The target was the iron-sulfur cluster assembly SufBD family protein PH0883 from Pyrococcus horikoshii.

Target sequence: MLLNGEDGSMTIKINHVKEYEALVEIYKKEGLDTSLFGNRIAAIIISGDKIIGLNSVPGVKIRGEEVENGVKADIEIADNVKLPFPIHLCTGYLRSEGYQKVIFNIKIGKNSIVKFTSHCIFPYAKDFSHEALTSIKVGENSWVSYEDEHIHGEGVRMISKTEIELNKNARYTGKFSLTKHRAKELKLEMIANLGERSVLELESKVKAVKDDSVEVREVAYLKGAYSRANLKSTVIAFDEARANVVNEAYGFGDYAKGHVECHEIVKGNADVQTVPLLRVKNDKAELTHEASIGRINEAQLMQLMAKGLTDEEATELIIRGLLGEY

Starting nanobody, numbered sequentially along the chain: EVQLVESGGGLVQPGGSLTLSCAASGFTFSSYALGWYRQAPGKKRELVAGITSGGSTVYMDSVKGRFTISRDNAKNSVYLQMNSLRAEDTAVYYCAALLWPSGSYRYWGQGTLVTVSS

Computed backbone of the complex, before any changes:
């Protein structure tokens, strides 16, 4: 079923009211921002293979199509649009088993400033596969922020592929976070092509526990002159978890500047591998990398526990210190 | 199967001494940190002393200078020498291993009671 928001008005179409309300309650329970369900927010709300909420605002057109096992959505932001509120992308699956595929095609016009807040909400999943394909094209002089935080049950297998195209002077800041819930099996791939004087900043944070398997690949093609990219990956791995992180930067443009940053925090028998691939294809380009590997120190952990903290409290405090977070 | 067996508890007068022993099996002892915990009635279990796989030691403030933790990797054993005992040291003492992954403290022995009273 194809659904459109009306000519920029603040109109919400809500199908399946009980399922919509269930998603709102999950946001409340998990501490996510429930104002994202407000009338002034451009949004698409997906549950399973159904579009259960859709709202457009001036300058933002959202069209959705219900397909087998999922949804395809086209999101277009006009030229000269500066939104005061984020665009909300909610992808829910409230059953314990199954498969879902979501395809987002996002086009941002020229001279626009927009923020996306994206959440995948799979709290009851025990045997669930999710596939996400996202294409983002950012017009000249536009600035896009995209924040993605996930809520997963114990049995999610996720493959997410994102392609980003930055035109002249475009800027993209992306954040992915899965640190409070089970990763189980996670494959993330982000590939970005940078035009002249464009700027890319990507940050991913993943926590892997038990027998989780995590693969992250972030690629920046610095094609335009004076293009800049910063790729930052943080992996926290406990128990018997395995993680593989590949960060790639290719310097093609004159005076292109790329930086790749990988941070690993390991406790127990977890195995984390990070591989920077830096290829300078222009002698006026500069690519650098930085990596840090922190193992939770037994003595430090025990000192905190001897002061009355639980193992969990002491571990969390050490992780915050290693990441510079308070 | 991981096993931790405590011994050496008993009744002792204030100012006295006891040595607690813990025999371990079912894991590669020398690779892991070990600790002595205690729990008095109605109170939380607390870490009294710890020793890393490399031999570094940690103590709660109230026992520093009075208690000494040590390990013998050849015998798969960890010891707690308790001197200058006080009434507030009365508790059940447990040996534990910081076994990875999470939940390392679920491998507890039965405990050994230490009572300090006149």
């Amino acid at each position: 079923m194809l659904l459109n928001g009306e000519d920029g008005s603040m109109t919400i179409k809500i199908n399946h009211v009980k399922e919509y309300e269930a998603l709102v309650e999950i946001y409340k329970k998990e501490g996510l921002d429930t104002s994202l369900f407000g009338n002034r927010i451009a949004a698409i709300i997906i549950s399973g293979d159904k579009i259960i909420g859709l709202n457009s605002v001036p300058g933002v057109k959202i069209r959705g199509e219900e397909v087998e096992n999922g949804v395809k959505a086209d999101i277009e932001i006009a030229d000269n649009v500066k939104l005061p509120f984020p665009i909300h992308l909610c992808t829910g699956y409230l059953r314990s088993e199954g498969y879902q595929k979501v395809i987002f095609n996002i086009k941002i016009g020229k001279n626009s400033i927009v923020k996306f807040t994206s959440h995948c909400i799979f709290p009851y999943a025990k045997d669930f596969s999710h596939e996400a394909l996202t294409s983002i094209k950012v017009g000249e002089n536009s600035w896009v922020s995209y924040e993605d935080e996930h809520i997963h049950g114990e049995g999610v297998r996720m493959i997410s592929k994102t392609e980003i195209e930055l035109n002249k002077n475009a800027r993209y800041t992306g954040k992915f976070s899965l640190t409070k819930h089970r990763a189980k099996e996670l494959k993330l791939e982000m590939i970005a092509n940078l035009g002249e004087r464009s700027v890319l900043e990507l940050e991913s944070k993943v926590k892997a526990v038990k027998d989780d398997s995590v693969e992250v690949r972030e690629v920046a093609y610095l094609k335009g002159a004076y293009s800049r990219a910063n790729l930052k990956s943080t992996v926290i791995a406990f128990d018997e978890a395995r993680a593989n992180v590949v960060n790639e930067a290719y310097g093609f443009g004159d005076y292109a500047k790329g930086h790749v940053e990988c941070h690993e925090i390991v406790k127990g028998n977890a195995d984390v591998q990070t591989v920077p691939l830096l290829r300078v294809k222009n002698d006026k380009a500069e690519l650098t990398h930085e990596a840090s590997i922190g193992r939770i120190n037994e003595a430090q952990l025990m000192q905190l526990m001897a002061k009355g903290l639980t193992d969990e409290e002491a571990t969390e405090l050490i992780i915050r210190g290693l990441l510079g977070e308070y | 199967e991981v096993q931790l067996v405590e011994s050496g508890g008993g009744l002792v007068q204030p100012g006295g001494s006891l040595t607690l022993s813990c025999a371990a099996s079912g894991f590669t002892f020398s690779s892991y940190a070990l600790g002595w915990y205690r729990q008095a009635p109605g109170k939380k279990r607390e870490l009294v002393a710890g020793i890393t796989s490399g031999g570094s030691t940690v103590y709660m403030d109230s026992v520093k200078g009075r208690f000494t933790i040590s390990r013998d990797n050849a015998k798969n054993s960890v010891y707690l020498q308790m001197n200058s005992l006080r009434a507030e040291d009365t508790a059940v003492y447990y040996c534990a291993a910081l076994l990875w992954p999470s939940g390392s403290y679920r491998y507890w022995g039965q405990g050994t009671l230490v009572t300090v009273s006149s």

Every structure and effect described here was computed, with nothing measured in the laboratory.

## Variant 1

The edits G50Y+W100A+P101H+S102H left predicted affinity as poor as that of the starting sequence. They added an aromatic ring to CDR2 and, in CDR3, removed a tryptophan and introduced two histidines. Neither binder could be placed reliably on the target, so the starting design remained the parent sequence.

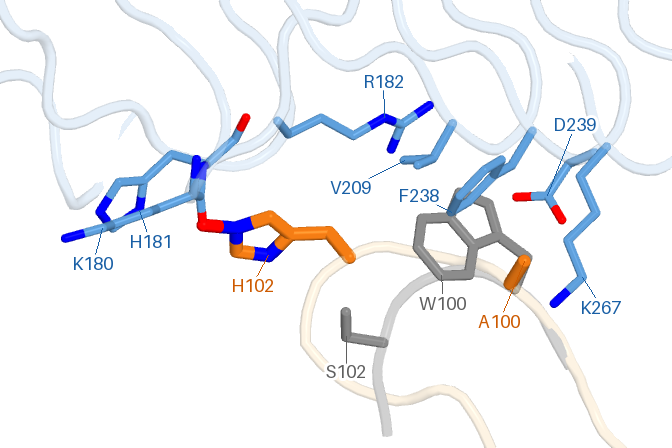
W100A and S102H near target H181, F238 and D239, with the old binder laid onto the new pose, old side chains in gray, new ones in orange and target residues in blue. Throughout, dashed lines are the polar contacts of just the one model drawn; a bond that most other predictions lack is treated as absent in the text.

## Variant 2

With L98K+W100Y+S102R, the predicted effect was neutral. CDR3 gained two positive charges and a smaller aromatic side chain at position 100, but no dependable binding mode emerged. The edits were not kept.

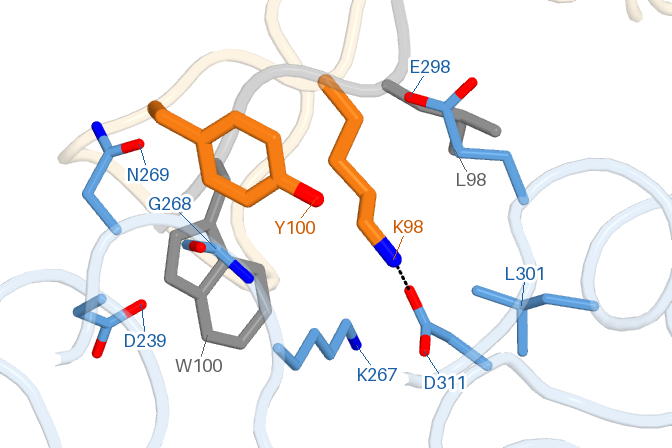
W100Y and L98K, shown with target K267, E298, L301 and D311.

## Variant 3

The combination L98K+P101Y+S102R+Y105W+R106D increased predicted affinity greatly and became the parent sequence. The binder now took up a defined position. Its K98 formed a salt bridge with target D311, its Y101 lay against target D239, K267 and G268, and its W105 rested on target M305. Binder R102 only grazed the surface, and D106 made no lasting contact.

A lysine suits an exposed carboxylate, and aromatic rings offer broad faces to methionine and to the aliphatic part of lysine. No single edit could be credited, although L98K and S102R had not sufficed alongside W100Y in variant 2.

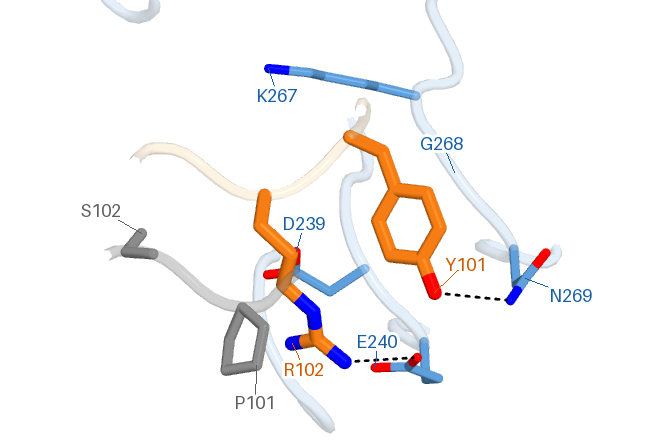
P101Y and S102R near target D239, E240 and K267, with the old binder superimposed on the new pose.

## Variant 4

After S56T+W100F, the modelled interaction got weaker, and the parent sequence was retained. Binder W100 had spanned target K267, I296, E298 and L301, whereas F100 reached only E298. Binder T56 sat closer to target A299 than serine had, but binder V58 lost its contact with target A306. The smaller ring at position 100 probably covered too little of the surface.

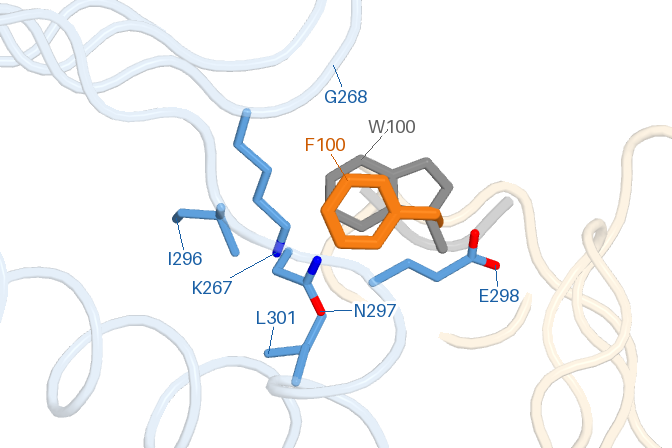
W100F beside target K267, I296, E298 and L301.

## Variant 5

The predicted effect of T52W+S53Y+W100Y was strongly negative, and the variant was discarded. In the parent sequence, binder T52 fitted against target E298 and A299, while binder S53 hydrogen-bonded to E298. The variant had no reliable placement. Bulky rings may have crowded this region, though the loss of binder W100 could also have been responsible.

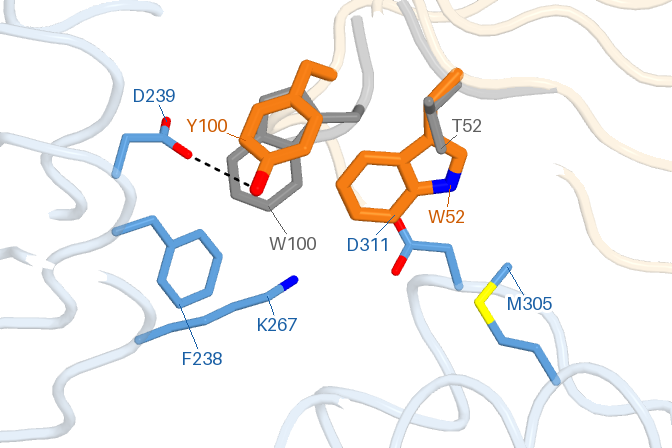
W100Y and T52W with target F238, K267 and M305, the old binder overlaid on the new pose.

## Variant 6

Introducing A33T+S56T+G103P+S104G increased predicted affinity, and all four edits were carried forward. Binder T33 kept alanine's contact with target M302 and added a hydrogen bond to target E298, a pairing that suits threonine's methyl and hydroxyl groups. Binder T56 settled against target A299, binder P103 met target E312, and the backbone of binder G104 hydrogen-bonded to target D311.

Together these gains apparently outweighed the lost contacts of binder W100 with target L301 and binder Y101 with target D239.

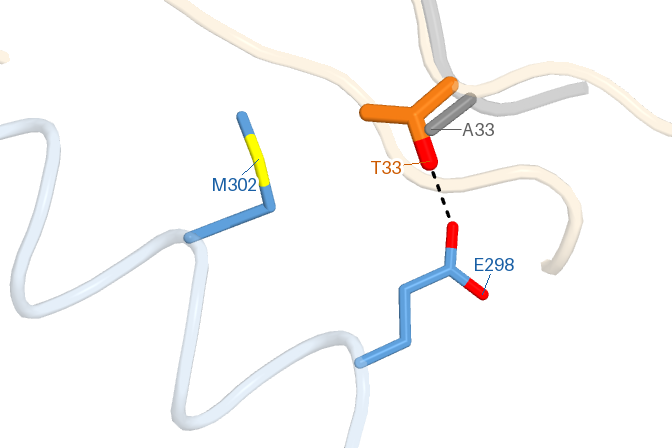
A33T next to target E298 and M302.

## Variant 7

The pair T33A+Y101H weakened the modelled interaction and was not adopted. Binder A33 still touched target M302 but could not hydrogen-bond to E298. Binder H101 only brushed target K267, where tyrosine had lain against both K267 and G268. Either loss could have accounted for the decline.

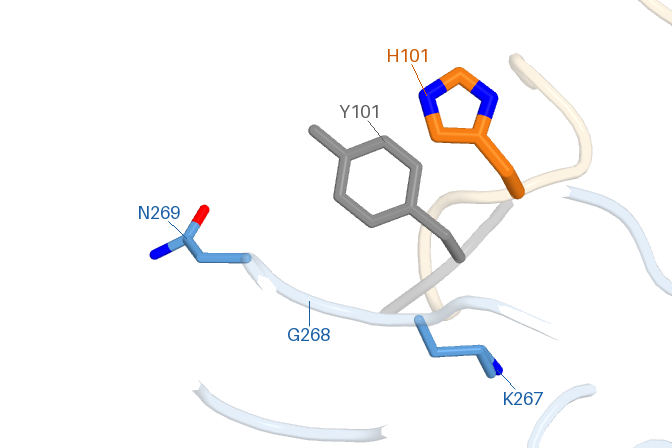
Y101H beside target K267, G268 and N269.

## Variant 8

With T33R+V58Y+W100R+R102N+G104R, predicted affinity decreased sharply, so the parent sequence stayed. The variant could not be positioned with confidence. It had replaced binder T33 and W100 as well as V58, which had nestled among target M302, Q303 and A306. Long, charged arginines were probably poor substitutes at closely fitted positions, but five simultaneous edits obscured the cause.

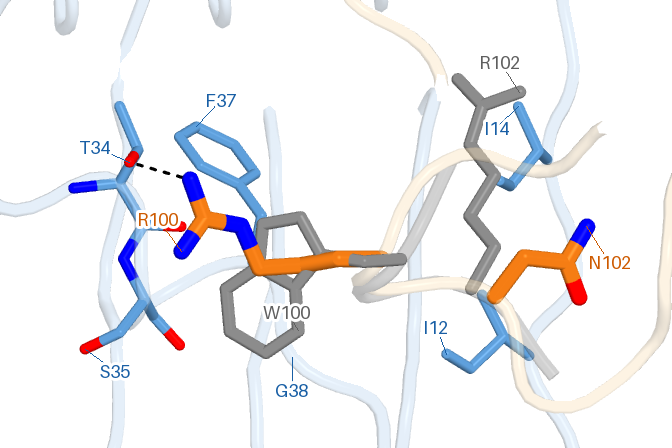
W100R and R102N near target I12, I14 and F37, with the old binder laid onto the new pose.

## Variant 9

The set S53G+W100Q+P103R made the modelled interaction much weaker and was dropped. No convincing binding mode remained. The binder had given up the S53 hydroxyl that bonded to target E298, the broad W100 ring, and the P103 ring that met target E312. Removing proline and adding glycine may also have loosened its loops.

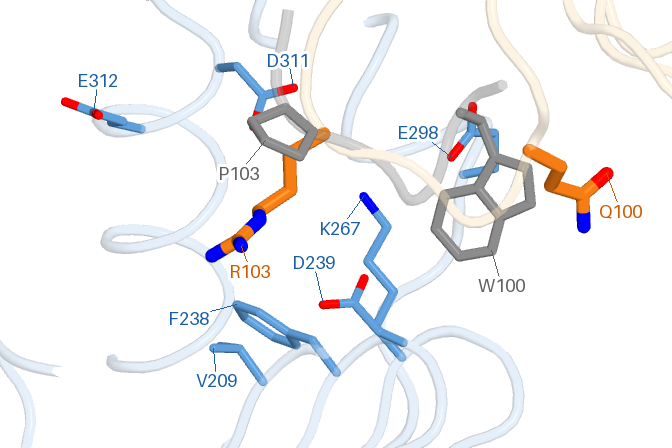
W100Q and P103R, shown with target K267, E298, D311 and E312.

## Variant 10

For S31K+S53R+T56Y+K64E+G104N, the predicted effect was positive, and this variant became the parent sequence. Binder R53 preserved the backbone hydrogen bond to target E298 while lying along that glutamate and forming a salt bridge with it. Binder Y56 kept the contact with target A299 and extended to Q303, where it made a hydrogen bond.

The unedited binder Y101 regained target D239 and added hydrogen bonds to target E240 and, through the backbone, K267. On the other hand, binder position 104 lost its bond to target D311, and binder L47 lost target A306. Binder K31 and E64 had no consistent partners. Charge pairing at position 53 was a plausible contributor, but it was not tested alone.

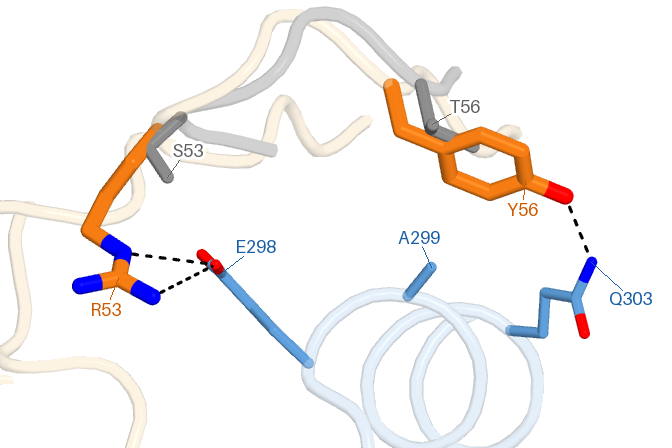
T56Y and S53R with target E298, A299 and Q303.

## Variant 11

The edits K31R+Y56T+R102K left predicted affinity essentially unchanged and were not kept. Binder T56 gave up target Q303, whereas binder K102 formed a salt bridge with target D239, which arginine had only skimmed. Binder L47 and T52 picked up target A306 and A299, respectively, and binder position 31 stayed unengaged. The gains and losses may have cancelled.

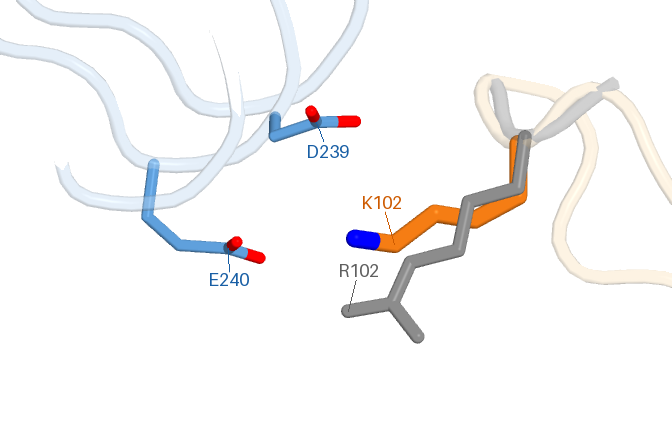
R102K near target D239 and E240.

## Variant 12

V58W+W100F caused a large decrease in predicted affinity, and the parent sequence stood. The variant lacked a dependable placement. Binder W100 had covered target K267, G268, I296, E298 and L301, while binder V58 sat against the target helix bearing M302. W100F had accompanied a smaller loss in variant 4, suggesting that tryptophan was too bulky at position 58, although the two backgrounds differed.

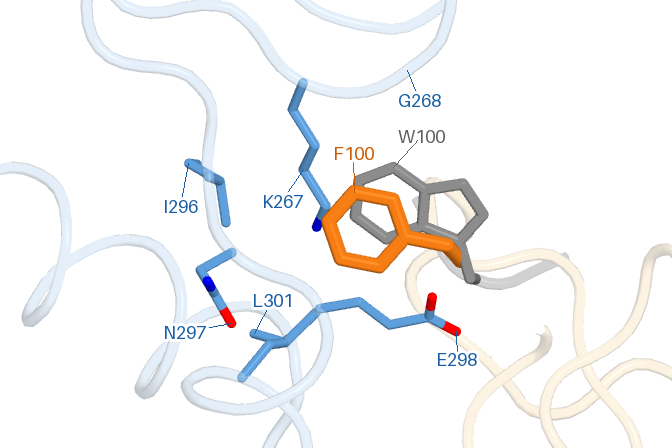
W100F among target K267, G268, I296, E298 and L301.

## Variant 13

The single edit L99V strengthened the modelled interaction and was carried forward. Neither leucine nor valine at this binder position touched the target consistently, so the contacts did not explain the gain. Valine branches close to the backbone and may have helped shape CDR3 between K98 and W100.

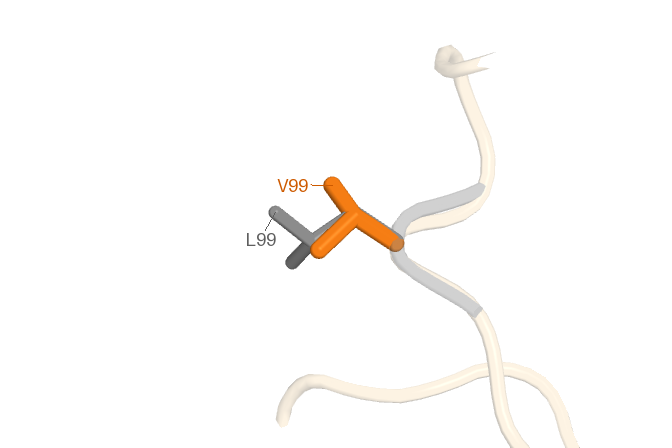
L99V in the binder, with no target residue near enough to be drawn.

## Variant 14

With T33S+Y56T, the predicted effect was slightly negative, and neither edit was retained. Binder S33 still bonded to target E298 and touched M302. Binder T56 met target A299, by now the only steady partner of Y56. Elsewhere, binder W105 lost target M302, while binder T52 and K98 gained target A299 and M305, respectively. The smaller side chains may have fitted less snugly, but the contacts gave no clear reason.

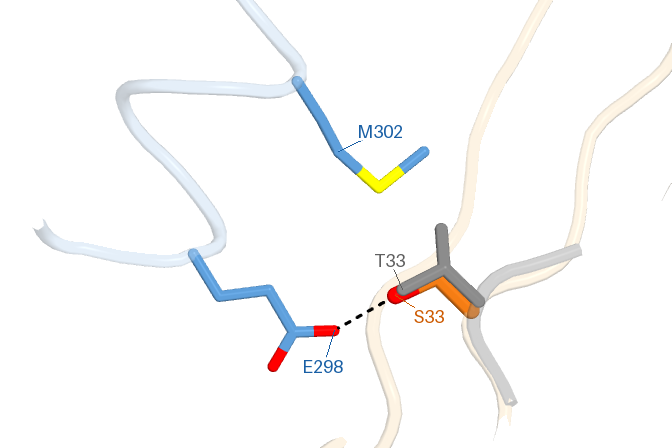
T33S beside target E298 and M302.

## Variant 15

Following W100E+P103H, the modelled interaction became far weaker, and the variant was set aside. Its position on the target was uncertain. Glutamate put a negative charge where binder W100 had lain against target E298, I296 and L301, probably adding repulsion while removing nonpolar contact. Histidine replaced the binder proline that had rested on target D311 and E312.

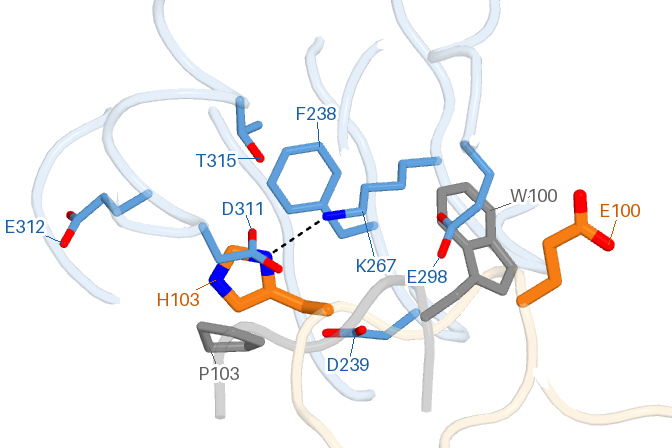
W100E and P103H, shown with target K267, E298, D311 and E312.

## Variant 16

The reversions Y56T+V99L decreased predicted affinity, leaving the parent sequence in place. Binder T56 kept target A299, binder T52 gained it, and binder L99 made no persistent contact. Although these contacts did not explain the decline, it agreed with the benefit of valine isolated in variant 13. A contribution from Y56T could not be excluded.

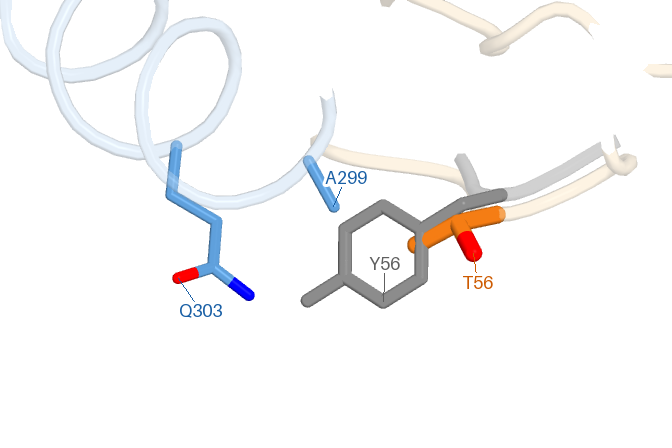
Y56T near target A299 and Q303.

## What the predictions favored

The best design was variant 13, which accumulated the edits of variants 3, 6, 10 and 13. Its predicted affinity was far above that of the starting sequence, although confidence in its modelled interface was only moderate.

Final sequence: EVQLVESGGGLVQPGGSLTLSCAASGFTFSKYTLGWYRQAPGKKRELVAGITRGGYTVYMDSVEGRFTISRDNAKNSVYLQMNSLRAEDTAVYYCAAKVWYRPNWDYWGQGTLVTVSS

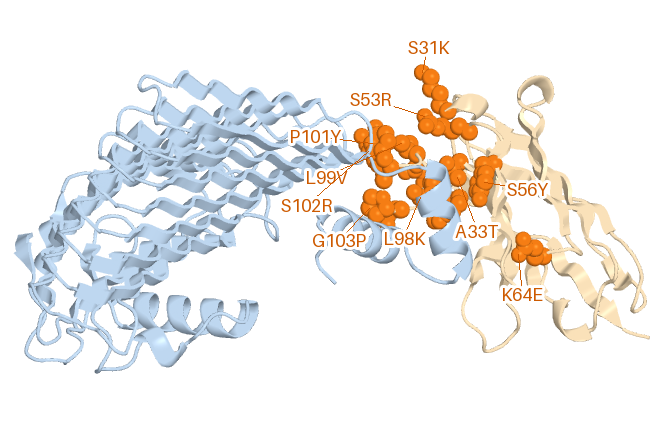
The final complex, with the target in pale blue, the binder in pale orange and side chains that differ from the start as orange spheres.

The predictions favored an aromatic core in CDR3. Binder W100 spanned target K267, G268, I296, E298 and L301, binder Y101 engaged the target loops around D239 and G268, and binder W105 covered target M302 and M305. Compact binder residues T33, T52 and V58 fitted along the target helix from E298 to A306, with T33 supplying a hydroxyl for E298. Binder L47, Y56 and P103 extended the contact surface.

Around this core, the favored design matched the target's charges. Binder R53, K98 and R102 paired with target E298, D311 and E240, respectively, and binder framework residue D61 paired with target K307. Valine was preferred to leucine at binder position 99, the only benefit traced to a single edit.

The predictions argued most consistently against replacing binder W100: no variant lacking it improved, though each carried other edits too. With the same reservation, they disfavored large rings at binder positions 52, 53 and 58, and the loss of the T33 hydroxyl, Y101 or P103.